The binder covers a largely helical patch of ClpS, the ATP-dependent Clp protease adapter protein, where hydrophobic side chains lie among charged ones.

Target sequence: MSDNDIVLKPKTKTKPKVDRPKLYKIILVNDDYTPREFVVMVLKAVFRMDEDTCYRVMMTAHKLGSCVVMVCARDIAETKAQEAIDLAKSADFPLMFTTEPEE

Starting design, a 91-residue minibinder: MSEVLRGLSAGRAFHYLIMHSPAFRPLLRRMAEGDEMAYRLFKFTAERKMRRAVREAESKKAKREIREALKRIVEEAKRILEEGKEAKAAQ

Computed backbone of the complex, before any changes:
């Protein structure tokens, strides 16, 4: 009784014929001017993020310059990023979110 | 002779600007769903826009009207939020 084949091969997953939709990252860009309270409100209200995750994301962005906030379909990513950018502009803060493909 | 009812007062103009702004529409919708953080963000942002509008206003009357308009805006937003919370709690 040898393993007749299970060796997972070049295709770790097989898909009948449907291409996987491309996902997009929404990225918070660190800045030194936007108050932390405002960033938390945006992350919670626009991205539905819980409080512990908000602080982790902000700490990562502070250390590394940016942090991924959400990964989702392109249209959702663009819409939510723009909502957050527009609110920041309305409040006269330079807070910025960008989107880019995941891989 | 005729009343000056054709122009918006500074307060009415500010109220219209906030309540019909595309930037605030998603927050107003989320408040109607009971989202308290959307209310806090709306209030914070509207207050900052009020402070800027007051700085730029040319008269004490206009400044007073804009401050009063913000009070009404916040009261309206709070009511929207509370109604949204009640609707959500009902189911």
């Amino acid at each position: 009784m040898s393993d007749n084949d299970i060796v997972l091969k070049p295709k770790t997953k097989t898909k009948p014929k449907v291409d996987r939709p491309k996902l997009y990252k929404i990225i918070l860009v660190n800045d030194d001017y936007t108050p932390r309270e405002f960033v938390v409100m945006v992350l919670k209200a626009v991205f539905r993020m819980d409080e512990d995750t908000c602080y982790r994301v902000m700490m990562t962005a502070h250390k590394l310059g940016s942090c991924v906030v959400m990964v989702c379909a392109r249209d959702i990513a663009e819409t939510k990023a723009q909502e957050a950018i527009d609110l920041a502009k309305s409040a006269d803060f330079p807070l910025m979110f960008t989107t880019e493909p995941e891989e | 002779m005729s009343e000056v009812l054709r122009g918006l007062s500074a307060g009415r103009a500010f109220h219209y600007l906030i309540m019909h702004s595309p930037a605030f529409r998603p927050l107003l919708r989320r408040m109607a769903e009971g989202d308290e953080m959307a209310y806090r963000l709306f209030k914070f942002t509207a207050e900052r826009k009020m402070r800027r509008a007051v700085r730029e206003a040319e008269s004490k009357k206009a400044k007073r009207e804009i401050r009063e308009a913000l009070k009404r805006i916040v009261e309206e937003a709070k009511r929207i939020l509370e109604e949204g919370k009640e609707a959500k709690a009902a189911q």

The binder meets this patch with its second and third helices. All structures and binding changes described here are computed predictions, not experimental observations.

## Variant 1: T45V

Would T45V help or hurt the interaction with the target?

Result: It is predicted to help. On the binder's third helix, Val45 rests against target Ser90 and Ala91 just as threonine does, and binder Leu41 gains contact with target Ala45. Exchanging a hydroxyl for a methyl probably makes this position easier to bury. T45V is carried forward.

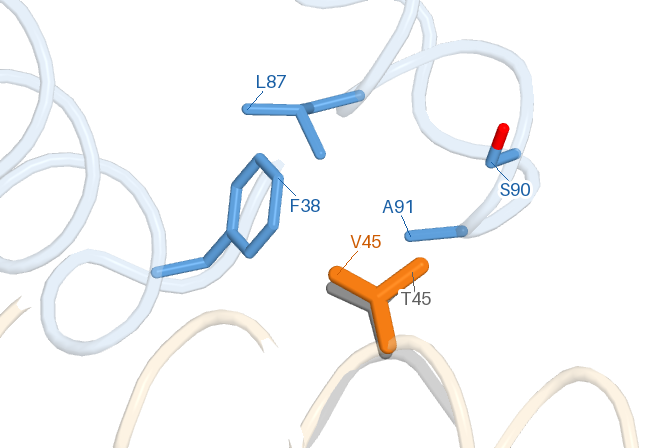
T45V beside target Phe38, Leu87, Ser90 and Ala91, with the old side chain gray, the new one orange and target residues blue. These views use one predicted model apiece and draw its polar contacts as dashes; the discussion ignores those that don't recur across predictions.

## Variant 2: R52K

Does the R52K variant outperform the best design so far?

Result: No, predicted binding is on par. Binder Arg52, on the third helix, forms a salt bridge with target Asp92, which lysine scarcely reaches. The bridge may add little, or a nearby positive charge may suffice. Arg52 stays.

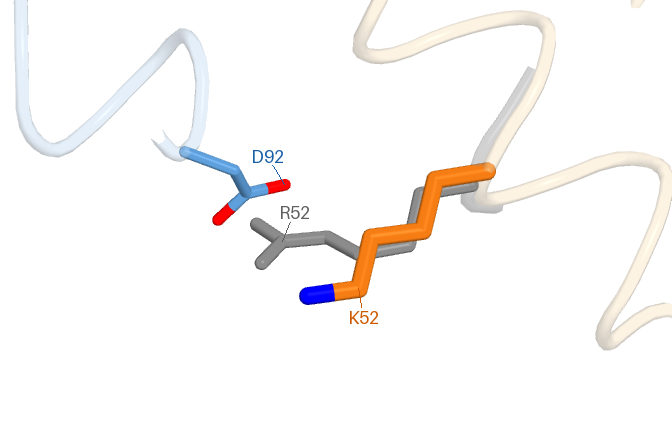
R52K beside target Asp92.

## Variant 3: P26Y, M37L, R48I

How would you describe the impact of P26Y, M37L and R48I on binding?

Result: Strongly negative, as modelled. Tyr26 keeps the second helix's contact with target Glu83, but Leu37, on the third, loses target Met41 and Ala45, keeping only Lys44. Binder Ile48 lacks arginine's hydrogen bond to the backbone of target Ala91. Any of these replacements could contribute, and none is kept.

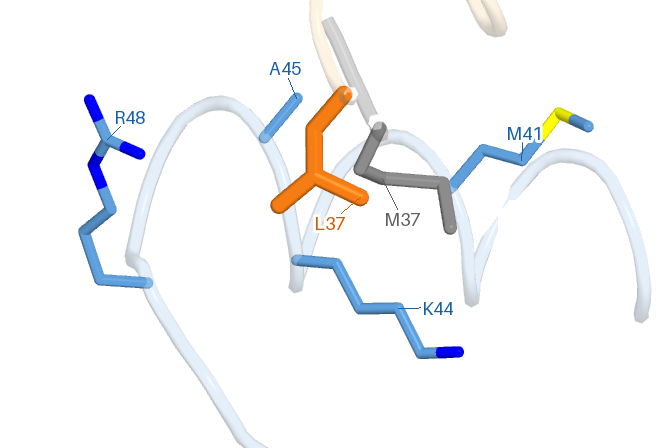
M37L beside target Met41, Lys44, Ala45 and Arg48.

## Variant 4: A23K, P26R, L41F

Are A23K, P26R and L41F together expected to enhance or reduce affinity?

Result: They are expected to reduce it sharply. Beforehand, binder Ala23 and Pro26 touch target Asp86 and Glu83, while Leu41 nestles among target Phe38, Met41, Val42 and Ala45. Positive charges near those acids look plausible, yet the variant cannot be placed reliably on the target and is dropped.

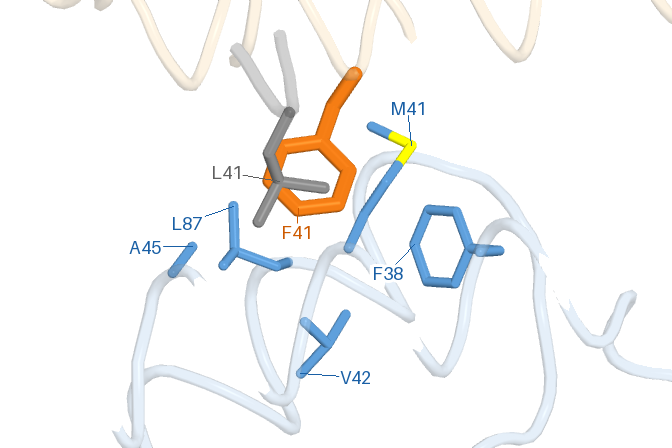
L41F beside target Phe38, Met41, Val42, Ala45 and Leu87.

## Variant 5: E3R, R30F, V45I

Is the variant with E3R, R30F and V45I better than, worse than or the same as the best design so far?

Result: About the same in predicted binding, although the binder shifts. On its second helix, Phe30 replaces a positive charge near target Arg48 and lies against target Met41, Lys44 and Ala45. Binder Ile45 meets target Phe38, Ala91 and Phe93, while loop position 3 makes no lasting contact either way. Second-helix contacts lost with target Glu83, Asp86 and Leu87 may offset the gains. Nothing is carried forward.

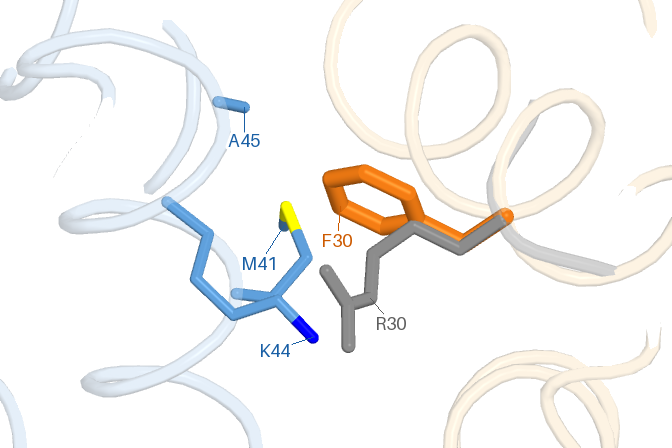
R30F beside target Met41, Lys44 and Ala45, with the old binder laid onto the new pose.

## Variant 6: R48Q

Does the R48Q variant bind less well than the best design so far?

Result: Yes, less well by prediction. Arg48, on the binder's third helix, hydrogen-bonds to the backbone of target Ala91 and leans on Phe93. Glutamine still touches Ala91 but loses both of those interactions, probably because it is shorter. Arginine stays.

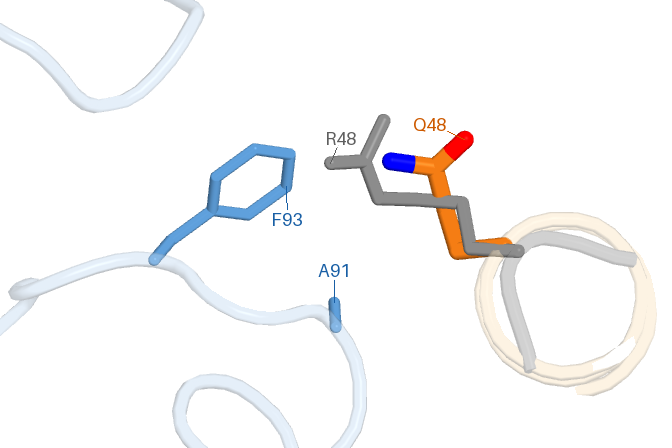
R48Q beside target Ala91 and Phe93.

## Variant 7: A23H

Would A23H help or hurt the interaction?

Result: It is predicted to hurt greatly. Both residues touch target Asp86 from the binder's second helix, so the contacts do not explain the loss. There may be too little room for a ring. Ala23 stays.

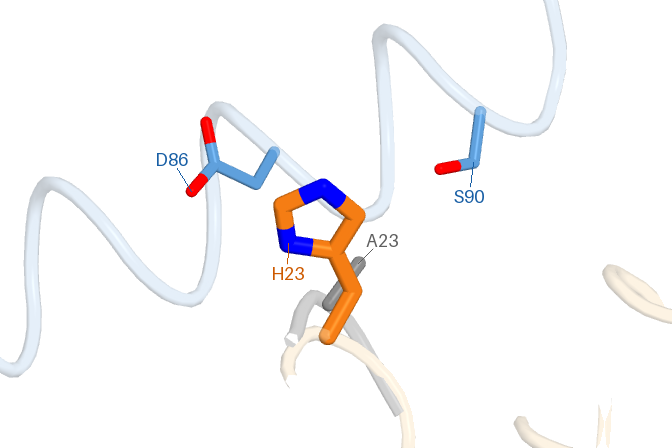
A23H beside target Asp86 and Ser90.

## Variant 8: L41F

Is it correct to say that L41F alone improves on the best design so far?

Result: No, its computed binding is far poorer. Binder Leu41 fits among target Phe38, Met41, Val42 and Ala45, whereas phenylalanine leaves no dependable arrangement of the complex. Both are hydrophobic, so size and shape probably matter. This rejected replacement could by itself account for variant 4.

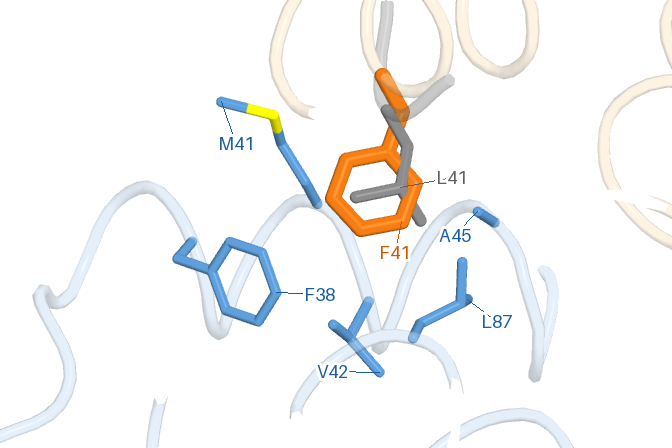
L41F beside target Phe38, Met41, Val42, Ala45 and Leu87.

## Variant 9: L27F, M37Y, F44L

What impact do L27F, M37Y and F44L have on binding?

Result: A strongly negative one is predicted. On the second helix, Phe27 adds target Val46 to its Leu87 contact. On the third, Tyr37 loses target Met41, and Leu44 keeps target Phe38 and Met41 but loses Phe93. Reduced aromatic packing may matter, though the effects cannot be separated. All three are discarded.

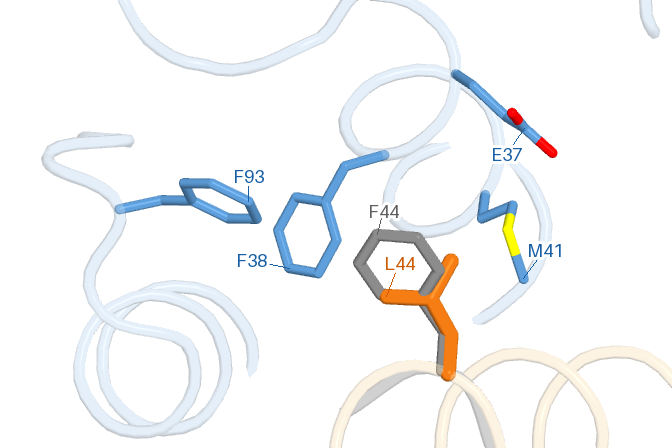
F44L beside target Glu37, Phe38, Met41 and Phe93.

## Variant 10: A38V, K49G, R52L

Should A38V, K49G and R52L raise or lower affinity?

Result: They are expected to lower it greatly. Along the binder's third helix, Val38 presses on target Ala45, which alanine only grazes. Gly49 gives up target Ser90 and may loosen the helix, while Leu52 cannot form the salt bridge to target Asp92. The set is dropped with no single cause established.

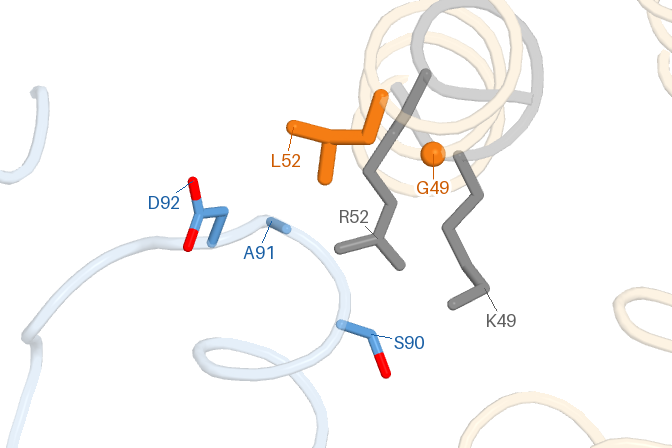
R52L and K49G beside target Ser90, Ala91 and Asp92.

## Variant 11: R30H, L41K, F44V

Is binding better, worse or the same with R30H, L41K and F44V?

Result: Far worse by prediction, with no trustworthy placement of the binder. His30 might ease repulsion from target Arg48, but binder Lys41 brings charge to a hydrophobic site, and Val44 removes the ring lying against target Phe38, Met41 and Phe93. Disrupted packing is a likely cause, and none is kept.

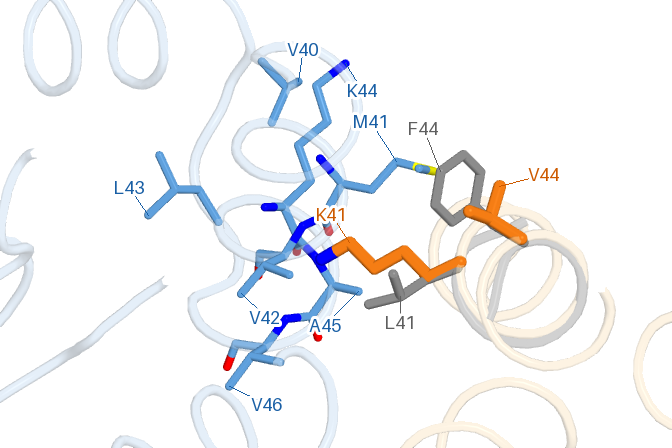
L41K and F44V beside target residues Val40 through Val46, with the variant laid onto the earlier design's pose.

## Variant 12: F44K

Does the F44K variant bind less well than the best design so far?

Result: Yes, far less well as modelled, and where it sits becomes uncertain. A flexible, charged lysine is presumably a poor substitute for binder Phe44 against nonpolar target Phe38, Met41 and Phe93. Phe44 stays.

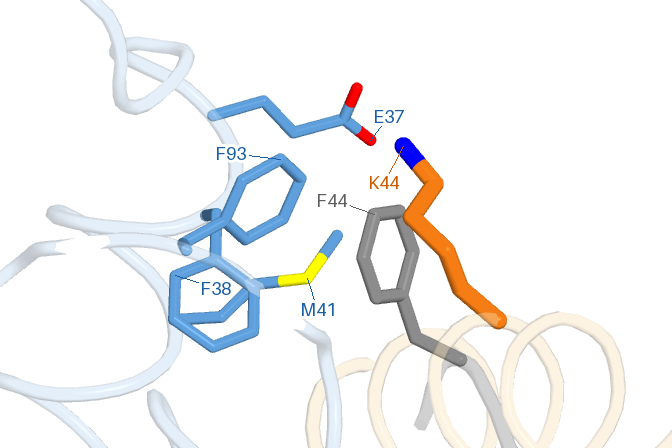
F44K beside target Glu37, Phe38, Met41 and Phe93.

## Variant 13: A38V

Would A38V alone help or hurt?

Result: It is predicted to hurt badly. Binder Val38 makes fuller contact with target Ala45, but binder Phe24 loses target Leu87. The extra bulk may wedge the surfaces apart, and this replacement could suffice to explain variant 10. Ala38 stays.

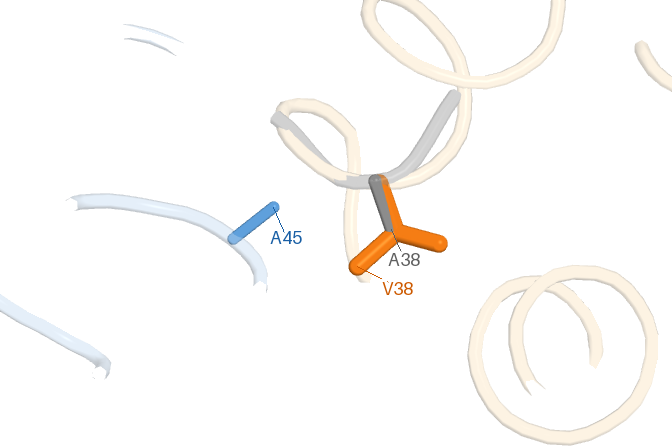
A38V beside target Ala45.

## Variant 14: A38W, V45N, R48W

Does the variant with A38W, V45N and R48W outperform the best design so far?

Result: No, predicted binding falls far short. Binder Trp38 reaches target Ala45, Val46, Glu83 and Leu87, and Asn45 hydrogen-bonds to target Ser90 and the Leu87 backbone. However, binder Trp48, now against target Pro35 and Phe93, loses the hydrogen bond to Ala91, and the second helix loses contacts with target Glu83, Asp86 and Leu87. The new contacts apparently fail to compensate, and the set is dropped.

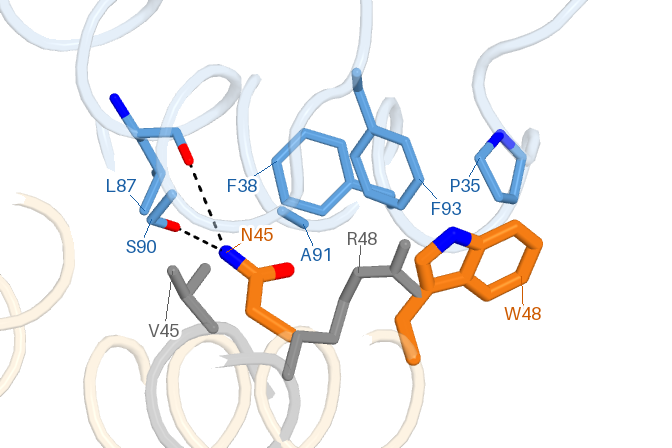
V45N and R48W beside target Pro35, Phe38, Leu87, Ser90, Ala91 and Phe93.

## Variant 15: H15F, R25Q, M37D

How would you describe the impact of H15F, R25Q and M37D?

Result: Positive, by prediction. Binder positions 15 and 25, on the first and second helices, have no persistent target contact before or after. Binder Asp37 loses target Met41 but stays against Lys44 and Ala45. Its negative charge may suit that lysine, though no salt bridge appears between them and no variant isolates its effect. All three are carried forward.

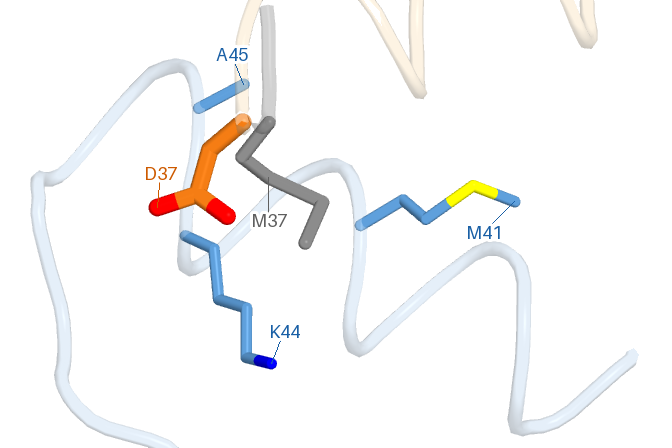
M37D beside target Met41, Lys44 and Ala45.

## Variant 16: D37E, V45F, R52A

Are D37E, V45F and R52A expected to enhance or reduce affinity?

Result: A large reduction is expected, and the binder finds no convincing position. Glu37 lengthens the acid beside target Lys44, Phe45 puts a ring where valine meets target Ser90 and Ala91, and Ala52 removes the bridge to target Asp92. Crowding by the ring is one possible cause. None is kept.

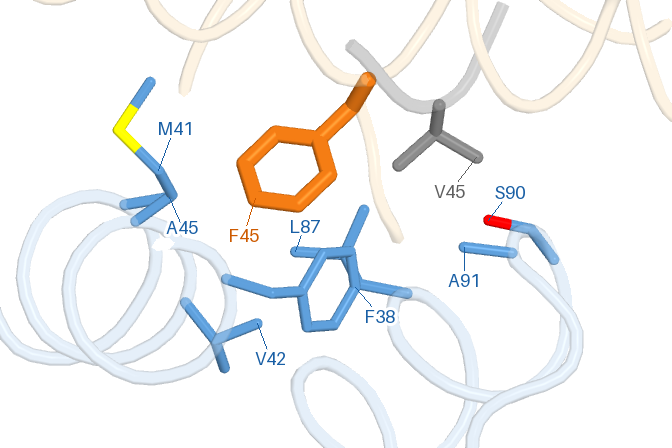
V45F beside target Phe38, Met41, Val42, Ala45, Leu87, Ser90 and Ala91.

## Variant 17: A38L

Is binding better, worse or the same with A38L?

Result: Far worse, as computed. Binder Leu38 presses on target Ala45, and although binder Phe44 regains target Phe93, Pro26 loses target Glu83. As with valine, added bulk seems to disturb the seating of the second helix. Ala38 stays.

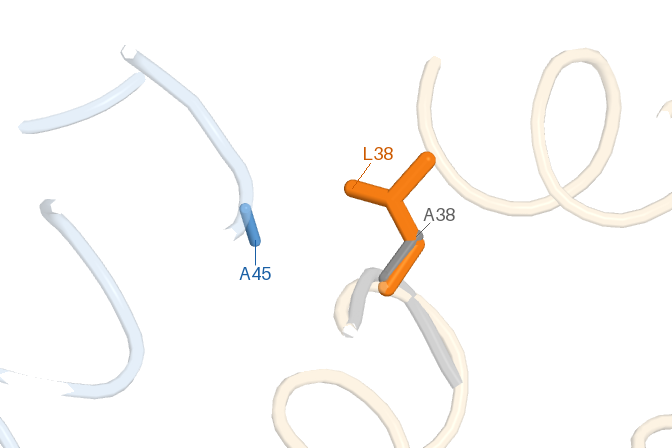
A38L beside target Ala45.

## What does this target want from a binder?

The best design overall is variant 15, which carries H15F, R25Q, M37D and T45V. It is predicted to bind far better than the start, with a confidently modelled interface.

Final sequence: MSEVLRGLSAGRAFFYLIMHSPAFQPLLRRMAEGDEDAYRLFKFVAERKMRRAVREAESKKAKREIREALKRIVEEAKRILEEGKEAKAAQ

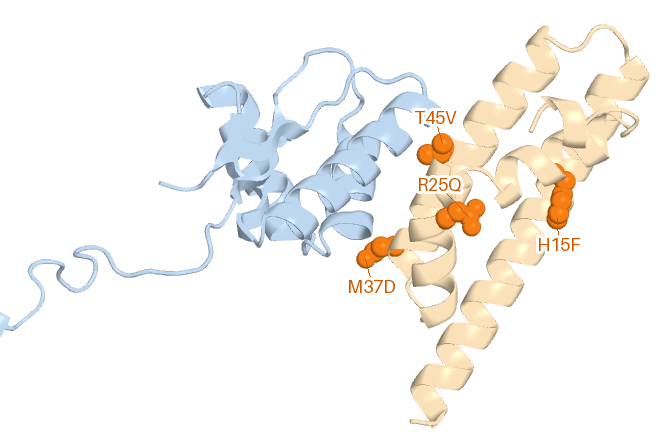
The final complex, with the target pale blue, the binder pale orange and side chains that differ from the start as orange spheres.

The predictions favor a closely fitted hydrophobic face on the binder's third helix: Leu41 and Phe44 against target Phe38 and Met41, and Val45 against target Ser90 and Ala91. They prefer arginine at binder position 48, reaching the backbone of target Ala91, while position 52 accepts arginine or lysine near target Asp92. On the second helix, Phe24 and Leu27 cover target Leu87. Complementary charges complete the modelled interface, pairing binder Arg30 with target Glu83 and binder Asp35 with target Arg48. Binder Asp37 near target Lys44 is supported only as part of a group.

The predictions disfavor enlarging binder Ala38, putting histidine at 23, phenylalanine at 41 or lysine at 44. On this surface they reward side chains that fit the available space, and extra contact from a bulkier residue is no assurance of improvement.